# Shaping a nanobody against a Gemmata TIGR03067 protein

The target is a TIGR03067 domain-containing protein from Gemmata.

Target sequence: MRIPLLTVLTTIALVLAPARGADETTEKELKRFQGEWKVVELTKDGETRKRDKLKDQAWSFKGDKLVPLDNKDDVATIKIDPSKKPAALDIIDKSGDRVESIYKFTGDDKLTICGQTDGKRPTEFAAKKGSGAMLFVLERVKK

Starting nanobody, numbered sequentially along the chain: QVQLQESGGGLVQAGGSLRLSCAASGNISRINDNGWYRQAPGKEREFVAAIYLASVTDYADSVKGRFTISRDNAKNTVYLQMNSLKPEDTAVYYCASQLTEYWGQGTQVTVSS

Computed backbone of the complex, before any changes:
């Protein structure tokens, strides 16, 4: 009387979760930029100019492109790194010159960008007298 | 170091136009201010126009709607298009960069009535 040896093959399905890389987080963050944003404040050298002193100026983000609506030929490419503190934003013009800046969102409709000091990325959202920093506050244009 | 050289000044009748150029030696950062200032005889130098990051512009009230600042980064050159010129626009025009740390030598604009 032969007892059949039942071999139980346990198949270990190695479920490799897709790596949540910076690309997926970056793509989600980049979607927050999309659309039209008006410039409502500019601070330079410790002085703040508000919208009534600025021409009604707007930026349009389309994919990884920044299009100044008052000068559409001045298209730039943006690159972001939301994992940095503060979050990093590089603005790269058509000639390849790079401006290393920082950004933050306040809710869905307010974007703050600080860029330019001595060729170094800013570490704070300020444009103090003599710093060479420029601080932009933008509000989303609702349609 | 940055060296700035203005050109395009001259004598023009009221209502006419001029285009000033400011050529830079070295790299002009897009985030650094690139601006135009002017000084009439016996007056203090005054702000005219500036261009900043992503082409954000600012103008003195006296020139808004008549003057346009622009830049061509491939040529390291900033322009001031001046339309509807008035005798009160008569001045030496200076370009400046990097929070007015670098200045050009100036170009004379004279607007006759």
């Amino acid at each position: 009387m032969r007892i059949p040896l039942l071999t139980v093959l346990t198949t270990i399905a190695l479920v490799l979760a897709p790596a949540r890389g910076a690309d997926e987080t970056t793509e989600k963050e980049l979607k927050r930029f999309q659309g039209e944003w008006k410039v409502v404040e500019l601070t330079k050298d410790g002085e703040t100019r508000k919208r009534d002193k600025l021409k009604d100026q707007a930026w349009s983000f389309k994919g990884d492109k920044l299009v100044p609506l008052d000068n559409k030929d001045d298209v730039a490419t943006i690159k972001i790194d939301p994992s940095k503190k503060p979050a990093a934003l590089d603005i790269i013009d058509k000639s390849g010159d790079r401006v290393e800046s920082i950004y933050k969102f306040t809710g869905d409709d307010k974007l703050t960008i600080c860029g330019q000091t001595d060729g170094k990325r800013p570490t704070e959202f300020a444009a103090k007298k003599g710093s060479g920093a420029m601080l932009f506050v933008l509000e989303r244009v609702k349609k | 170091q940055v060296q700035l050289q203005e050109s395009g000044g001259g004598l023009v009748q009221a209502g006419g136009s001029l285009r000033l150029s400011c050529a830079a030696s070295g790299n002009i950062s897009r985030i650094n201010d690139n601006g135009w200032y002017r000084q009439a005889p016996g007056k203090e130098r005054e702000f005219v126009a500036a261009i900043y990051l992503a082409s954000v512009t600012d103008y003195a009230d006296s020139v808004k709607g008549r003057f346009t600042i622009s830049r061509d980064n491939a040529k390291n050159t900033v322009y001031l298009q001046m339309n509807s010129l008035k005798p009160e626009d008569t001045a030496v025009y200076y370009c400046a960069s990097q929070l007015t740390e670098y200045w050009g030598q100036g170009t004379q604009v004279t607007v006759s009535s």

All structures and binding outcomes here come from computation, and none has been measured.

## CDR2 and the target's strands

Step 1 makes the mutation A54R in the binder's CDR2, and predicted binding is improved. Alanine rests against target W59 and L66, with a backbone hydrogen bond to W59. Arginine keeps all of that, extends the packing to target P68, A76 and I91, and engages target D74 through a salt bridge and a hydrogen bond to its backbone. A long carbon stem with a charged tip seems well suited to this hydrophobic patch and its acidic rim. The variant becomes the incumbent, the design on which further mutations are made.

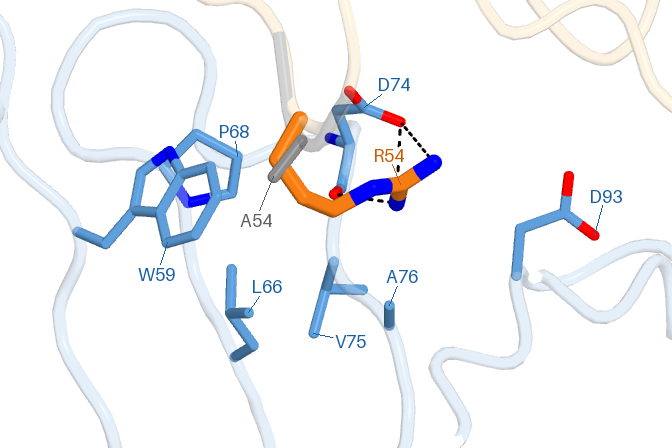
A54R near target W59, L66 and D74, with the old side chain gray, the new one orange and target residues blue. Only one of the repeated predictions is pictured each time, with dashes for its possible hydrogen bonds; a bond that most other predictions lack is treated as absent in the text.

Step 2 combines D33S in CDR1 with L53K in CDR2. The pair is strongly disfavored by the calculation, which finds no reliable way to dock it. In the incumbent, binder D33 only grazes the target, while L53 lies against target V99 and F136. Placing a charge on that greasy surface is the likelier problem, though neither mutation is tested alone.

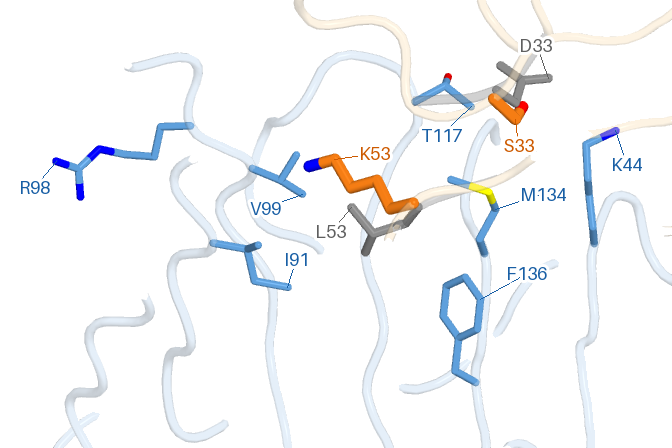
L53K and D33S overlaid on the incumbent's pose, with target K44, V99 and F136.

Step 3 pairs V56T in CDR2 with L99I in CDR3, and predicted affinity is far lower. Binder V56 normally contacts target W59 and F136, and binder L99 meets target K44, T117 and G132. One mutation adds polarity and the other moves a branch point, but with no trustworthy model of the complex, this step cannot separate their effects.

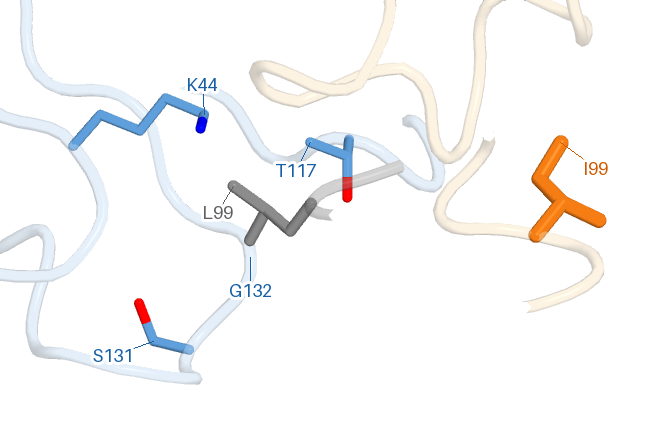
L99I superimposed on the earlier pose, beside target K44, T117 and G132.

Step 4 tries V56T by itself. Predicted binding is again greatly reduced and the binder's placement is uncertain, so this mutation is enough to cause a loss like that in step 3. Threonine has nearly the shape of valine, with a hydroxyl replacing a methyl. The aromatic rings of target W59 and F136 probably offer that hydroxyl little in return for the water it would shed. Valine stays.

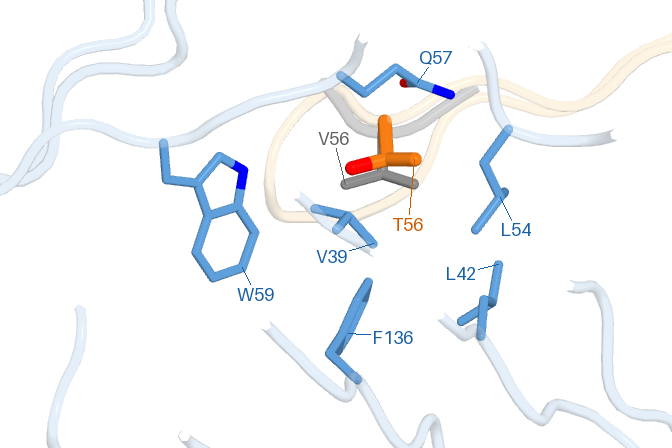
V56T laid over the earlier pose, among target V39, W59 and F136.

Step 5 introduces T57I in CDR2, and predicted affinity is lower. Isoleucine keeps the backbone hydrogen bond to target Q57 but cannot make threonine's side-chain bond to it. Nearby, binder R54 loses its hold on target W59 and L66 and gains a salt bridge with target D93. Here a hydroxyl appears useful, perhaps because it helps seat the whole loop.

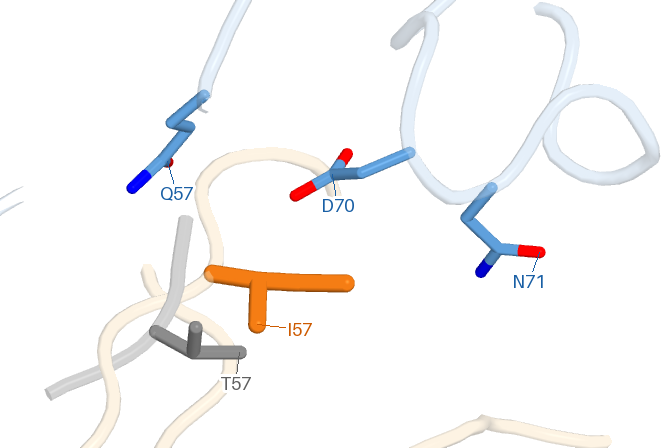
T57I with target Q57, D70 and N71.

In step 6, the CDR2 mutation S55L leaves predicted binding essentially unchanged. Serine touches target P68 and hydrogen-bonds to target N71 and D74. Leucine instead settles against target W59, L66 and I91, while binder R54 gives up W59 and L66 and pairs with target D97. The new packing may simply offset what it displaces. The incumbent still carries only A54R.

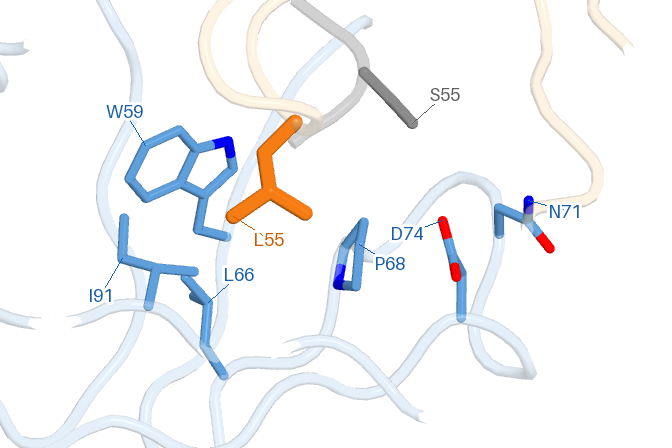
S55L among target W59, L66, N71 and D74.

## Around target R49

Step 7 makes D58N in CDR2, which the calculation strongly disfavors. Binder D58 lies against target R49 and forms a salt bridge with it. Asparagine is about the same size but neutral, and the variant yields no dependable bound structure. So small a change in shape suggests that the negative charge is what matters.

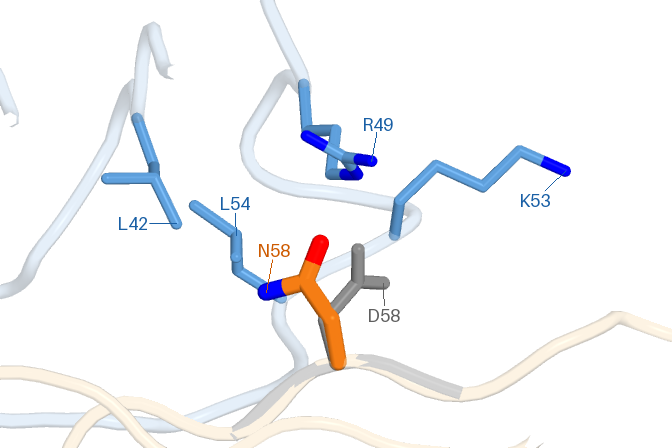
D58N overlaid on the incumbent's pose, near target R49 and K53.

With Y52R and D58F together in CDR2, step 8 gives much lower predicted affinity. Binder Y52 had been in contact with target L42, K44 and M134. Arginine would bring a positive charge toward that lysine, while phenylalanine removes the acid that pairs with target R49. Either could be costly on such a basic surface, and no credible complex emerges to show which.

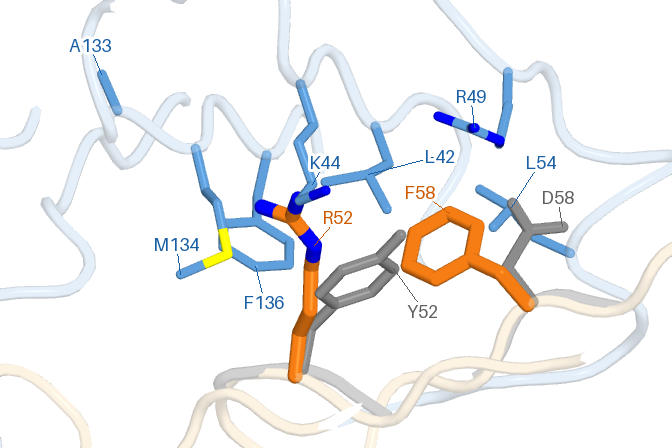
Y52R and D58F placed on the earlier pose, with target L42, K44, R49 and M134.

Step 9 tests D58Q with L99T. Predicted binding is sharply reduced, and the calculation cannot settle on a docking arrangement. Glutamine cannot replace the salt bridge to target R49, and threonine offers less nonpolar surface where leucine met target K44, T117 and G132. The result fits a need for an acid at binder position 58, although L99T may contribute.

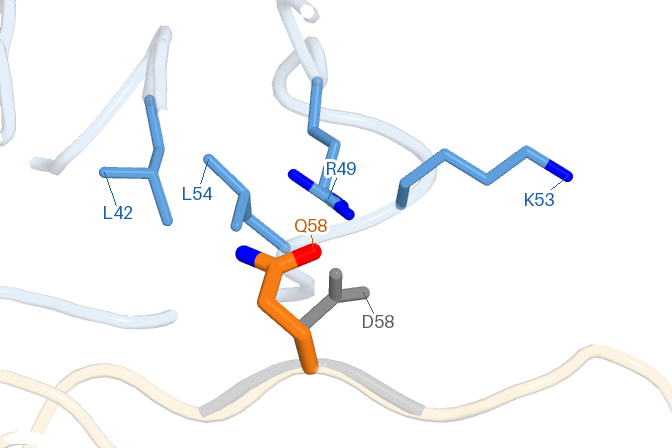
D58Q superimposed on the earlier pose, beside target R49, K53 and L54.

## CDR1 and the surface around target V99

Step 10 brings I28T in CDR1 and L53Y in CDR2, and predicted affinity is higher. Neither residue at binder position 28 makes lasting contact with the target. Tyrosine at 53 keeps leucine's contacts with target V99 and F136 and also covers I91 and M134, making its broad ring the likelier source of the gain, though it is not tested alone. Elsewhere, binder D33 gains a salt bridge with target K44, and binder Y59 meets target K55. Both mutations join the incumbent.

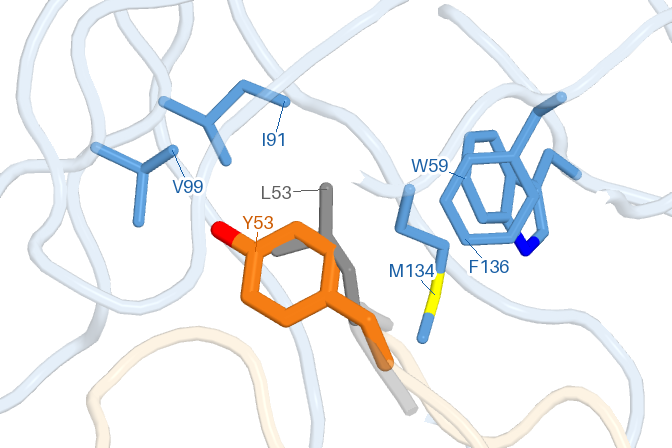
L53Y with target I91, V99, M134 and F136.

Step 11 combines N32R in CDR1 with D58E in CDR2, a pair strongly favored by the calculation. Binder N32 had no consistent partner. Arginine reaches far enough to form a salt bridge with target D97, hydrogen-bond to the backbone of target T117, and lie against T117 and M134. Glutamate preserves the charge pairing with target R49. The added arginine contacts are a plausible explanation, but the longer acid may help too. Both are carried forward.

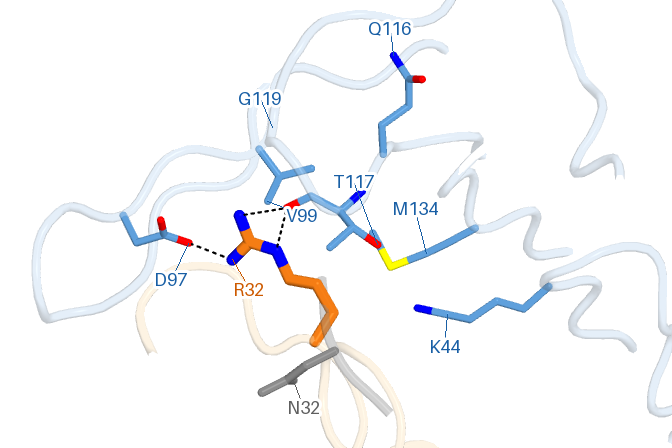
N32R near target D97, T117 and M134.

Step 12 makes Y53M, and predicted binding is greatly reduced. The tyrosine spans target I91, V99, M134 and F136, whereas the methionine variant cannot be placed with any certainty. Methionine is hydrophobic but narrow and flexible, so shape probably counts as well as greasiness. A ring is not essential for docking in every background, since leucine served in earlier designs.

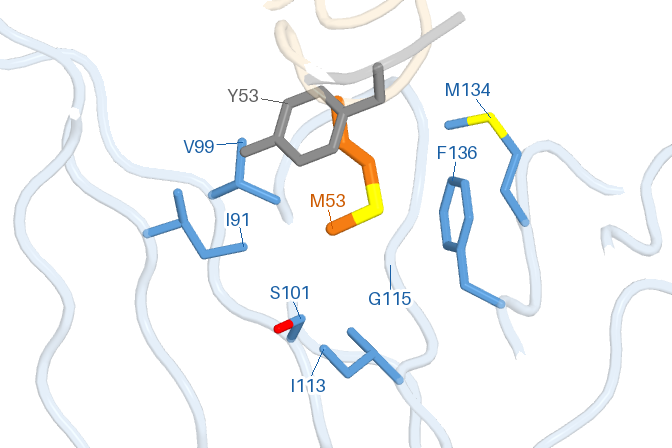
Y53M laid over the incumbent's pose, among target I91, V99, M134 and F136.

Step 13 introduces R32Y and S55Y, and predicted affinity is far lower. Tyrosine at 32 finds contacts with target V99 and the T117 to G119 loop but loses the salt bridge to target D97. Tyrosine at 55 gives up serine's hydrogen bonds to target N71 and D74. The binder shifts, and its R54 leaves target W59 and L66. The bulky rings may be gaining their contacts at the expense of a better seating, so the incumbent stands.

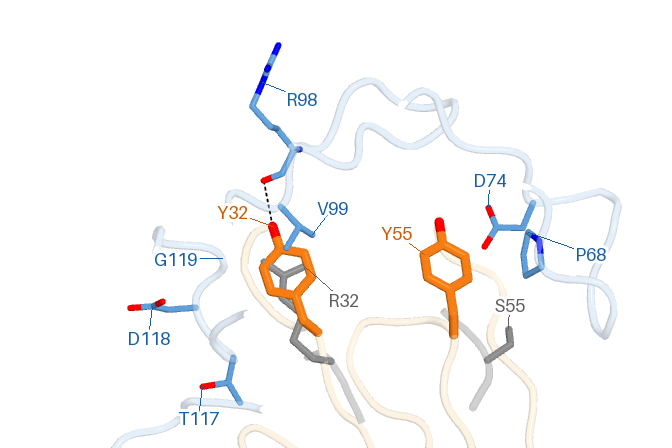
R32Y and S55Y with target P68, D74, V99 and T117.

## The basic edge, from target K44 to K55

Step 14 pairs S29L in CDR1 with L99F in CDR3. The calculation strongly disfavors the combination. Binder position 29 only brushes target D97 before and after. Phenylalanine stays against target K44 but exchanges target D45 for G132, and binder R32 loses its hydrogen bond to target T117 and its contact with M134. These modest changes do not clearly explain so large a drop.

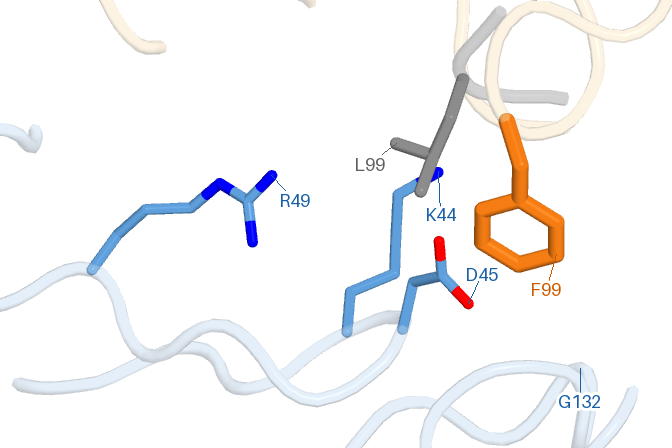
L99F beside target K44, D45 and G132.

In step 15, Y52K and E58L together give much lower predicted affinity, with no convincing bound arrangement. In the incumbent, binder Y52 leans on target L42 and R49 and hydrogen-bonds to R49, which also forms a salt bridge with binder E58. As in step 8, adding a positive charge while removing the acid probably turns attraction into repulsion.

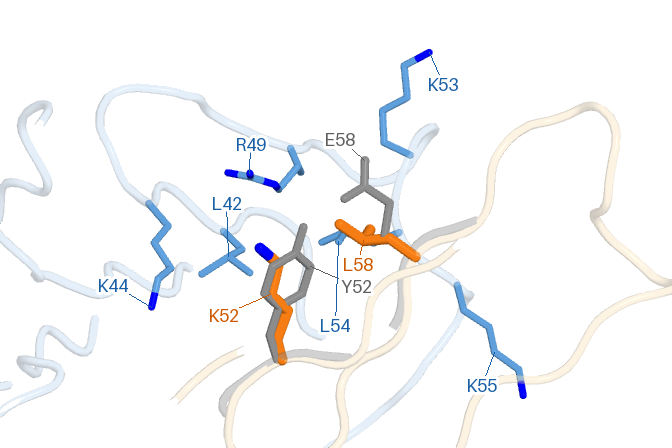
Y52K and E58L overlaid on the earlier pose, near target L42, R49 and K53.

Step 16 tries Y52D alone, and predicted binding is severely reduced. An acid might seem a natural partner for target R49, yet the variant finds no reliable position on the target. Aspartate is probably too short and polar to replace the ring's packing against target L42 and R49. Complementary charge alone does not appear sufficient here.

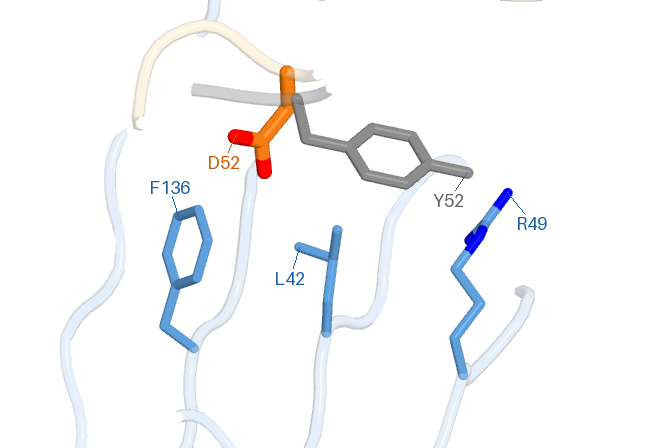
Y52D placed on the incumbent's pose, with target L42, R49 and F136.

Step 17 makes D33A in CDR1 and T57S in CDR2, and the pair is strongly disfavored by the calculation. Alanine loses the salt bridge to target K44. Serine retains the backbone hydrogen bonds to target K55 and Q57 but, despite its hydroxyl, lacks threonine's side-chain bond to Q57. Binder R32 and Y53 also lose contact with target M134. Either mutation could be responsible, and neither is kept.

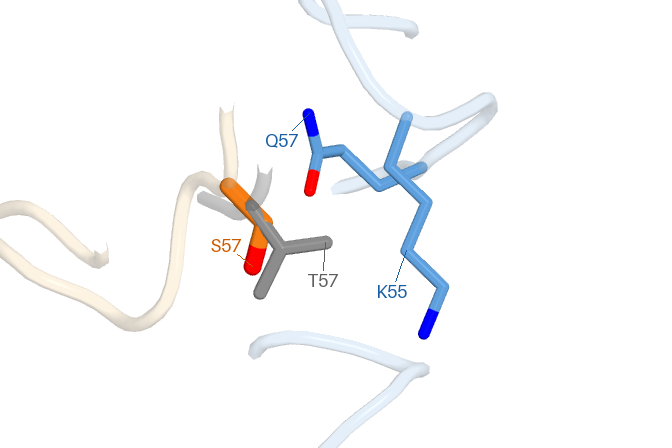
T57S with target K55 and Q57.

## What this target wants from a binder

The best design overall is the incumbent from step 11, carrying I28T, N32R, L53Y, A54R and D58E. Its predicted affinity is far higher than that of the starting nanobody, and its interface is modelled with confidence.

Final sequence: QVQLQESGGGLVQAGGSLRLSCAASGNTSRIRDNGWYRQAPGKEREFVAAIYYRSVTEYADSVKGRFTISRDNAKNTVYLQMNSLKPEDTAVYYCASQLTEYWGQGTQVTVSS

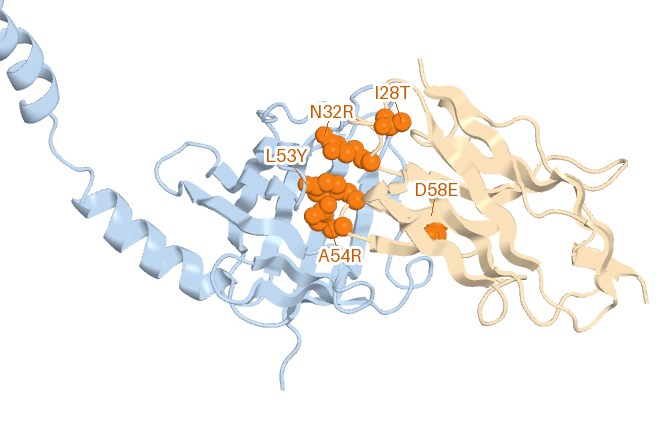
The whole final complex, with the target pale blue, the binder pale orange and side chains that differ from the start as orange spheres.

The predictions favor an interface carried by CDR2. At its center, they prefer tyrosine at binder position 53 across target I91, V99, M134 and F136, and nonpolar valine at 56 against target W59 and F136. Arginine at 54, the only gain isolated as a single mutation, combines hydrophobic packing with a salt bridge to target D74. Binder Y52 and T57 are best kept for their contacts with target R49 and Q57, respectively, while position 55 accepts serine or, in the earlier design where it is tried, leucine.

Around that center, the predictions favor matched charges: an acid at binder position 58 for target R49 and, on the weaker evidence of paired mutations, arginine at 32 for target D97 and aspartate at 33 for target K44. Binder L99 is the cautious choice in CDR3, though it is never changed alone.

The changes to avoid, by these calculations, are polar or charged groups on the hydrophobic center, neutral residues at binder position 58, loss of the rings at 52 and 53, and mutations that pull binder R54 off target W59 and L66 without replacing that packing.